# Nanobody substitutions against a Gcp-like domain-containing protein

The target was a Gcp-like domain-containing protein from Candidatus Berkelbacteria.

Target sequence: MKEKSASNLNLFLNTADDKSIIRIFSDSKILAEKKIQSKSELSEKLLVEIERLLKSKKLIFFDLSSVSVFVGPGSYTGLRIGVTVANFLAWSLGIPLFSADKKGKIISGIKKFVLPKYLHKPKITKSKK

Starting nanobody, numbered sequentially along the chain: QVQLVESGGGSVQAGGSLRLSCAASGSNDSLDFLGWFRQAPGKEREGVAALMVIYGLTYYADSVKGRFTVSLDNAKNTVYLQMNSLKPEDTALYYCAAMKLDVSEEDDLEDEEYWGQGTQVTVSA

Predicted starting complex, target first:
Amino acid sequence: MKEKSASNLNLFLNTADDKSIIRIFSDSKILAEKKIQSKSELSEKLLVEIERLLKSKKLIFFDLSSVSVFVGPGSYTGLRIGVTVANFLAWSLGIPLFSADKKGKIISGIKKFVLPKYLHKPKITKSKK
Amino acid sequence: QVQLVESGGGSVQAGGSLRLSCAASGSNDSLDFLGWFRQAPGKEREGVAALMVIYGLTYYADSVKGRFTVSLDNAKNTVYLQMNSLKPEDTALYYCAAMKLDVSEEDDLEDEEYWGQGTQVTVSA
């Protein structure tokens, strides 16, 4: 198995707001980014969109050196998607995971696992069926 | 504690197929991530295929995409890896692994990751 990236590639996710951010940093500079609507189907599309963004720069998941994610505070539904996908990717790839601020600046040391921080305790109200 | 037991490894010629099974026992809580990792002699362990249970999303290493399929039988608490079109470079010790995502109030996340003992897959040219 050969990594071939000459730079340190970080995948950043923020799914807390109306628009979700996928951003790839190369040595702390934005190499690529995409903003997508934070809709119910985001959970189904996020991995595909990440892979598509990587492919646009002739990269694959294996080229990533780390994953970072905004953990909050923010909305329960939005945060949960990004945090879950970030944990999953870091675990699946065996690479470091960090928490970051809204714009992708890393604010933690290496984490095995990150948890979301909500603005308010989640109210699991089935306001719709 | 969760225990993971792999089975289905063995020897096969290139182009052949194998199906690995991983039975999970010892917990009544659902596991959030389930997956397969492998380690070939002299190489680092790598993720092969994984499943995010809550969203039904799968990850595949590019080297196995299109040839391997990960799946889960919830009733049997068993995760599978179907391996088709096997190549000599797929030879490795294959491990089942699992993770509980959101569990502890404490900062002890290593206790939430579980690993099997591994099952050998050998692919002859």
């Amino acid at each position: 198995m050969k990594e071939k990236s000459a730079s340190n590639l970080n995948l950043f996710l923020n799914t807390a707001d109306d628009k979700s951010i996928i951003r790839i940093f190369s040595d702390s500079k934005i190499l690529a980014e995409k903003k997508i609507q934070s809709k119910s189907e985001l959970s189904e599309k996020l991995l595909v969109e990440i892979e598509r963004l990587l492919k646009s720069k002739k990269l694959i998941f294996f080229d990533l050196s780390s994953v970072s994610v905004f953990v909050g505070p923010g909305s329960y539904t939005g945060l949960r998607i990004g945090v879950t996908v970030a944990n999953f990717l870091a675990w699946s790839l065996g690479i470091p995971l960090f928490s970051a601020d809204k714009k992708g600046k890393i604010i933690s040391g290496i984490k095995k696992f990150v948890l979301p921080k909500y603005l308010h305790k989640p109210k699991i109200t089935k306001s719709k069926k | 504690q969760v225990q993971l037991v792999e089975s289905g490894g063995g020897s096969v010629q290139a182009g052949g197929s194998l199906r690995l099974s991983c039975a999970a026992s010892g917990s009544n809580d659902s596991l959030d991530f389930l997956g397969w990792f492998r380690q070939a002699p002299g190489k680092e362990r790598e993720g092969v295929a994984a499943l995010m249970v809550i969203y039904g999303l799968t990850y595949y290493a590019d080297s196995v995409k299109g040839r391997f399929t990960v799946s889960l039988d919830n009733a049997k608490n068993t995760v599978y890896l179907q391996m088709n079109s096997l190549k000599p470079e797929d030879t490795a010790l294959y491990y089942c692994a699992a993770m509980k995502l959101d569990v502890s109030e404490e900062d002890d996340l290593e206790d939430e990751e579980y690993w099997g003992q591994g099952t050998q897959v050998t692919v002859s040219a």

Every structure and effect reported here was predicted by computation, not measured.

## Mutant 1

The nanobody's Ile54 to Glu (CDR2) and Leu109 to Tyr (CDR3) were examined first. Ile54 had grazed the target's Arg80 and Thr84, while Leu109 lay against its Phe113. The predicted call was enhanced binding, and this became the working design.

Glu54 formed a salt bridge with Arg80. Tyr109 found no lasting partner, and the binder's Met99 also left Phe113, so the new charge pair was the likelier source of the gain.

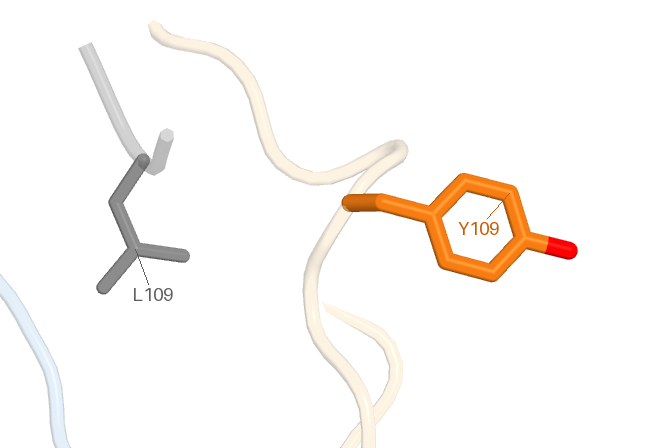
Leu109 to Tyr, with no target residue near enough to draw; close-ups show old side chains gray, new ones orange and target residues blue. These views use one predicted model apiece and draw its polar contacts as dashes; the text follows the consensus of the predictions, so the two can differ.

## Mutant 2

Leu51 to Ile (CDR2) came with Ala97 to Thr and Ser104 to Glu (CDR3). Ala97 had rested on target Trp91, while Leu51 and Ser104 only brushed target Phe88 and Tyr118. Against the working design, predicted binding was far weaker.

Ile51 and Glu104 stayed marginal, and Thr97 hardly reached Trp91. Binder Leu57 left target Glu44, and binder Val103 lost a backbone hydrogen bond to Tyr118. The branched threonine may have fitted poorly beside the tryptophan.

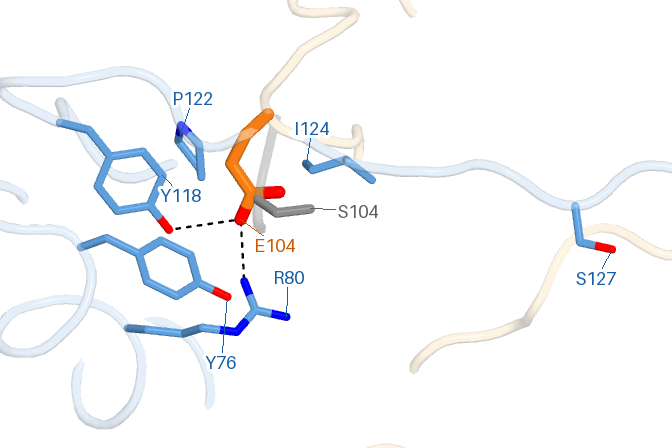
Ser104 to Glu, near target Tyr76, Tyr118 and Ile124.

## Mutant 3

Gly35 to Thr (CDR1) accompanied Tyr55 to Arg (CDR2). Gly35 had skimmed target Trp91, and Tyr55 had met target Ser43 and Thr84. With these substitutions, the binder was expected to fall far short of the working design.

No reliable binding arrangement emerged. Crowding at 35, or a positive charge near target Arg80, were possible causes.

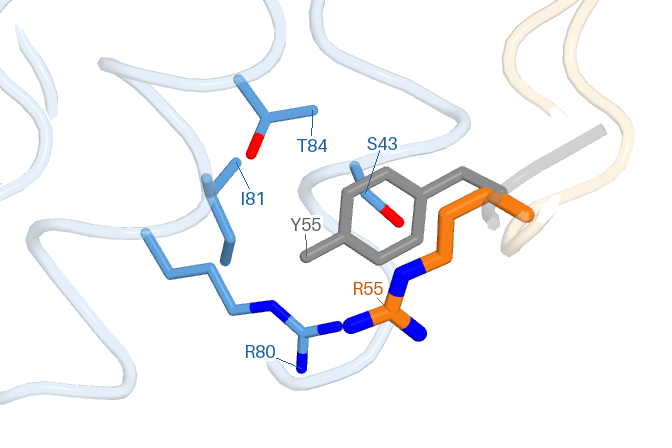
Tyr55 to Arg, with target Ser43, Arg80, Ile81 and Thr84.

## Mutant 4

Met52 to Leu (CDR2) joined Glu106 to Asp and Asp111 to Ile (CDR3). Met52 had covered target Thr84, Val85 and Phe88, Glu106 had hydrogen-bonded to the target's Tyr118 backbone, and Asp111 had adjoined target Phe113. In the model, the changes left the binder better at binding, and all were carried into the working design.

Leu52 kept methionine's partners, Asp106 formed a salt bridge with target Lys121, and Ile111 contacted Phe113 and Leu115. Binder Tyr55 also reached target Ile81. Charge pairing and nonpolar contact could each have helped, but no substitution was isolated.

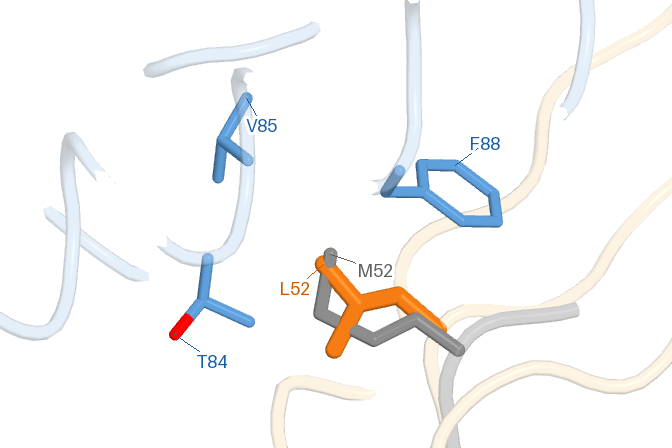
Met52 to Leu, with target Thr84, Val85 and Phe88.

## Mutant 5

Phe33 to Leu (CDR1) was paired with Tyr55 to Lys. Phe33 had sat against target Asn87, Phe88 and Trp91, and Tyr55 against Ser43, Ile81 and Thr84. In simulations, this mutant bound far less favorably than the working design.

The binder shifted. Leu33 missed Asn87, Lys55 only grazed Ser43 and Glu44, and the binder's Leu101 and Val103 left target Asn87 and Pro116. A flexible, charged lysine probably replaced the tyrosine ring poorly.

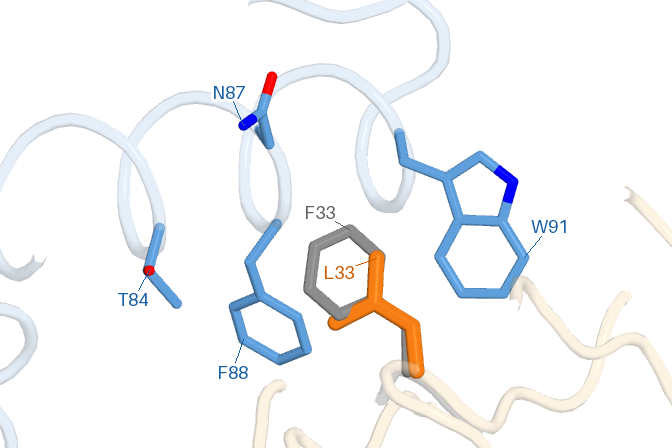
Phe33 to Leu, with target Asn87, Phe88 and Trp91.

## Mutant 6

Next came Phe33 to Tyr, Tyr59 to Gly (CDR2) and Asp106 to Trp. Phe33 had bordered target Asn87, Phe88 and Trp91, Tyr59 had spanned Phe61, Phe88, Ser92 and Leu93, and Asp106 had paired with Lys121. The prediction was sharply reduced binding.

Tyr33 added hydrogen bonds to the target's Thr84 and Phe88 backbone, and Trp106 lay along Tyr118, Lys121 and Pro122. However, Gly59 held nothing and the binder moved. Uncovering that largely hydrophobic patch and removing the salt bridge probably outweighed the additions.

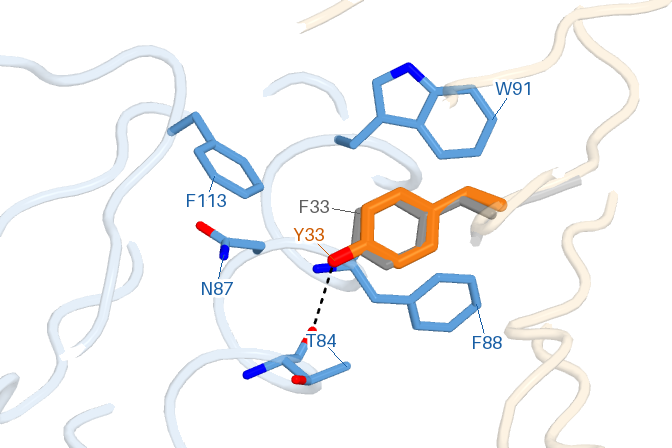
Phe33 to Tyr, with target Thr84, Asn87, Phe88 and Trp91.

## Mutant 7

Leu57 to Pro and Tyr59 to Leu altered CDR2. Leu57 had touched target Glu44 and Leu47, and Tyr59 the patch around Phe61 and Phe88. Compared with the working design, computed binding was weaker.

Pro57 retained only Leu47, while Leu59 traded Ser92 for Phe62. Proline may have constrained the loop, or leucine may have fitted the patch less well than a flat ring.

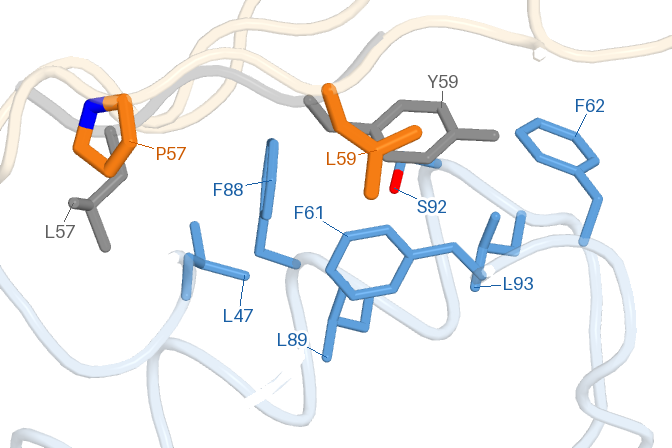
Tyr59 to Leu and Leu57 to Pro, with target Leu47, Phe61, Phe62 and Phe88.

## Mutant 8

Leu52 to Arg came with Ser104 to Met and Ile111 to Leu. Leu52 had covered target Thr84, Val85 and Phe88, Ser104 had brushed Ile124, and Ile111 had met Phe113 and Leu115. Carrying these, the binder was predicted to underperform the working design.

Arg52 hydrogen-bonded to the Thr84 backbone but lost Val85, Met104 remained peripheral, and Leu111 exchanged Leu115 for Lys112. The binder shifted, plausibly because a long, charged residue suited the mostly nonpolar site at 52 poorly.

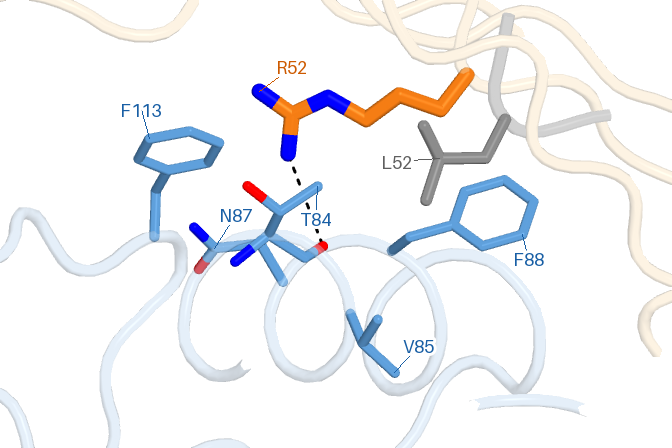
Leu52 to Arg, with target Thr84, Val85 and Phe88.

## Mutant 9

This mutant combined Tyr55 to Asn, Leu57 to Phe and Glu113 to Pro (CDR3). Tyr55 and Leu57 had lined the target helices around Ser43 and Leu47. Binder Glu113 had made a hydrogen bond to target Trp91 and a salt bridge with Lys112. Modelling left the mutant worse at binding.

Asn55 hydrogen-bonded to the Ser43 backbone and Phe57 reached Phe61 and Phe88, but Pro113 only skimmed Trp91 and the binder moved. Losing glutamate's polar links and the ring at 55 probably contributed.

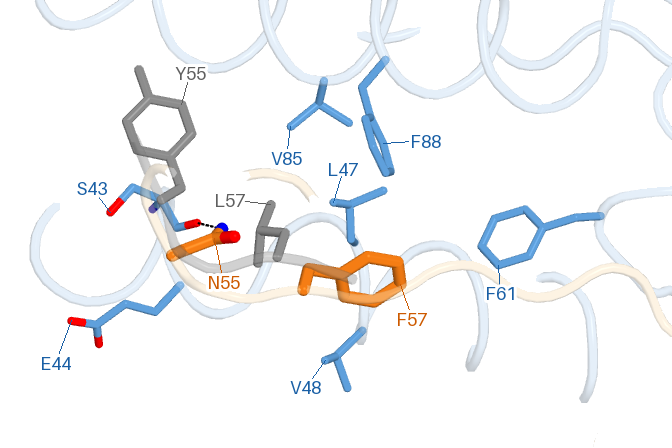
Leu57 to Phe and Tyr55 to Asn, with target Ser43, Leu47, Phe61 and Phe88.

## Mutant 10

Leu34 to Tyr (CDR1) joined Tyr55 to Asn and Ile111 to Trp. Leu34 had grazed target Trp91, Tyr55 had contacted Ser43, Ile81 and Thr84, and Ile111 had touched Phe113 and Leu115. The simulated complex was much less favorable than the working design's.

Tyr34 remained marginal, Asn55 held only the Ser43 backbone, and Trp111 reached Asn87 as binder Leu101 left it. The added bulk may have pushed the binder into its altered position.

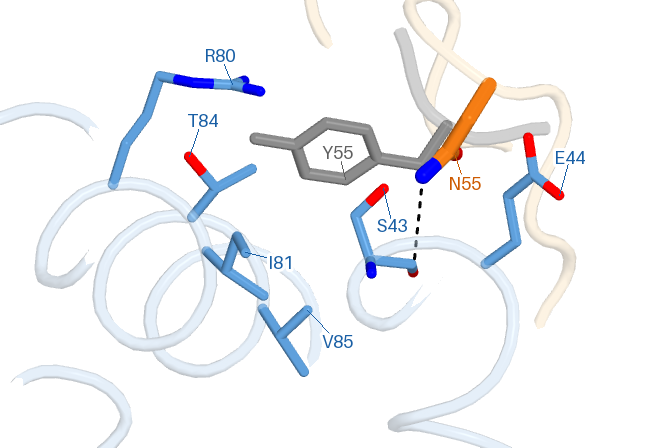
Tyr55 to Asn, with target Ser43, Ile81 and Thr84.

## Mutant 11

Ser104 to Arg and Ile111 to Asn changed CDR3, where serine had brushed target Ile124 and isoleucine had met Phe113 and Leu115. The predicted call was essentially unchanged binding, and the working design stayed.

Arg104 reached target Tyr76 and Asn111 kept Phe113, while binder Glu113 lost its salt bridge. Either these features mattered little or gains offset losses.

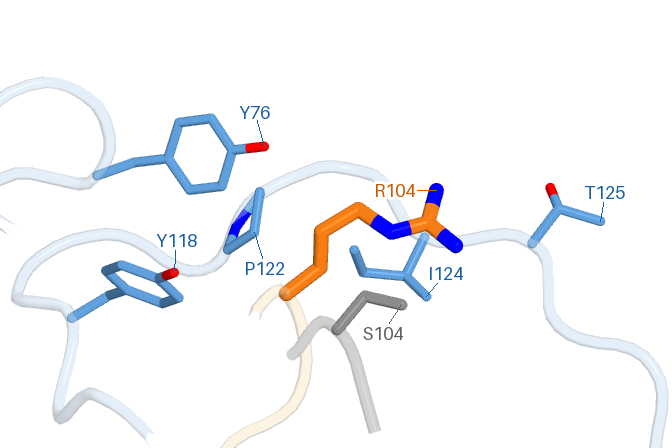
Ser104 to Arg, with target Tyr76, Tyr118 and Ile124.

## Mutant 12

Phe33 to Ile was paired with Tyr55 to Phe. The original rings had contacted target Asn87, Phe88 and Trp91, and Ser43, Ile81 and Thr84, respectively. Relative to the working design, predicted binding was far weaker.

Phe55 preserved tyrosine's contacts and added Arg80, but Ile33 kept only Phe88. The binder shifted and its Leu101 and Val103 lost their holds, suggesting that isoleucine fitted badly.

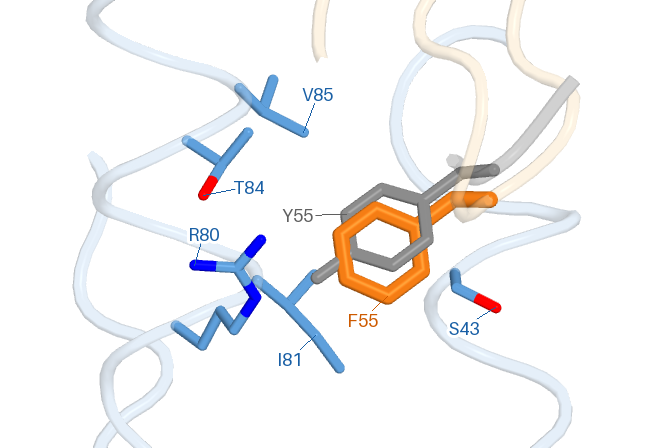
Tyr55 to Phe, with target Ser43, Arg80, Ile81 and Thr84.

## Mutant 13

Leu34 to Asn came with Val103 to Asn (CDR3) and Glu113 to Met. Leu34 had skimmed target Trp91, Val103 had rested on Pro116, and Glu113 had bonded with Trp91 and Lys112. With these included, the binder was expected to trail the working design badly.

The model found no dependable arrangement, so contacts could not explain the result.

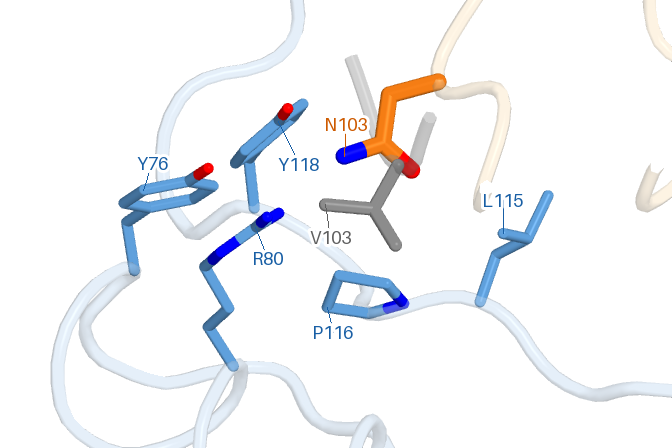
Val103 to Asn, with target Leu115, Pro116 and Tyr118.

## Mutant 14

Phe33 to Tyr joined Gly35 to Pro and Leu57 to Met. Phe33 and Gly35 had bordered target Trp91, and Leu57 had touched Glu44 and Leu47. In the model, the mutant appeared much worse at binding.

Tyr33 added Thr84 and Phe113 of the target, Pro35 pressed against Trp91, and Met57 reached Ser43 and Val85. Yet the binder moved, its Glu113 lost the Trp91 hydrogen bond, and its Leu101 left Asn87. Crowding near Trp91 was a plausible cause.

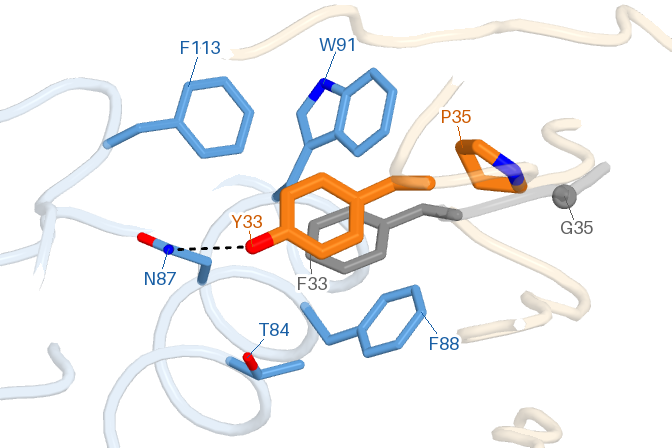
Phe33 to Tyr and Gly35 to Pro, with target Asn87, Phe88 and Trp91.

## Mutant 15

Phe33 to Pro accompanied Tyr55 to Phe, replacing the rings beside target Trp91 and Ile81, respectively. In simulations, this mutant bound about as favorably as the working design, which was retained.

Pro33 kept Phe88 and Trp91, Phe55 added Val85, and binder Asp107 reached target Lys121. Mutant 12 differed only in having isoleucine at 33, which tied its loss to that residue. Position 33 apparently did not require an aromatic ring.

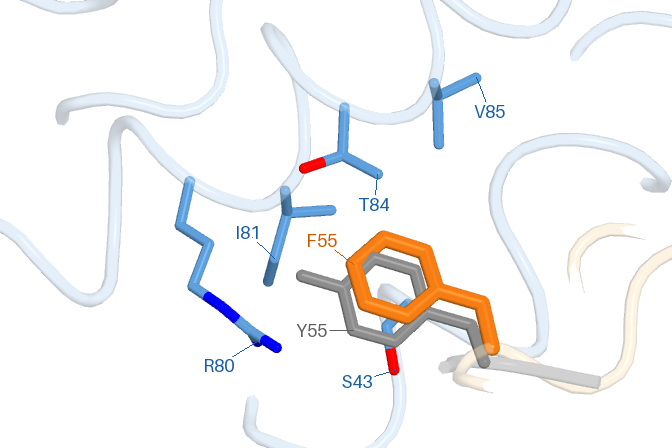
Tyr55 to Phe, with target Ser43, Ile81, Thr84 and Val85.

## The final design and what the target favored

Mutant 4 was the best overall, with a confidently modelled interface and better predicted binding than the start. It carried Met52 to Leu, Ile54 to Glu, Glu106 to Asp, Leu109 to Tyr and Asp111 to Ile.

Final sequence: QVQLVESGGGSVQAGGSLRLSCAASGSNDSLDFLGWFRQAPGKEREGVAALLVEYGLTYYADSVKGRFTVSLDNAKNTVYLQMNSLKPEDTALYYCAAMKLDVSEDDDYEIEEYWGQGTQVTVSA

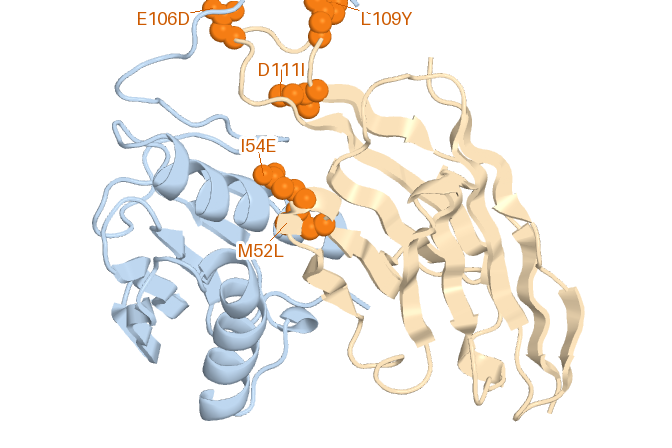
The final complex, with the target pale blue, the binder pale orange and the substituted side chains as orange spheres.

The predictions favored nonpolar coverage of the target helix bearing Thr84, Phe88 and Trp91, supplied by the binder's Phe33, Phe37, Leu52, Tyr59, Ala97 and Met99. They also favored an aromatic residue at 55, leucine at 57, and keeping binder Leu101 on target Asn87 and Val103 on Pro116. Around this core, acidic residues at binder 54, 106 and 113 complemented target Arg80, Lys121 and Lys112, while binder Lys65 paired with Glu51. Positions 104 and 111 appeared more forgiving.

Although substitutions were always tested in combination, the predictions argued against positive charges at 52 or 55, replacing Gly35, shrinking Tyr59, removing the binder's Glu113, or placing Ile, Leu or Tyr at 33. New contacts never compensated when the binder shifted out of position.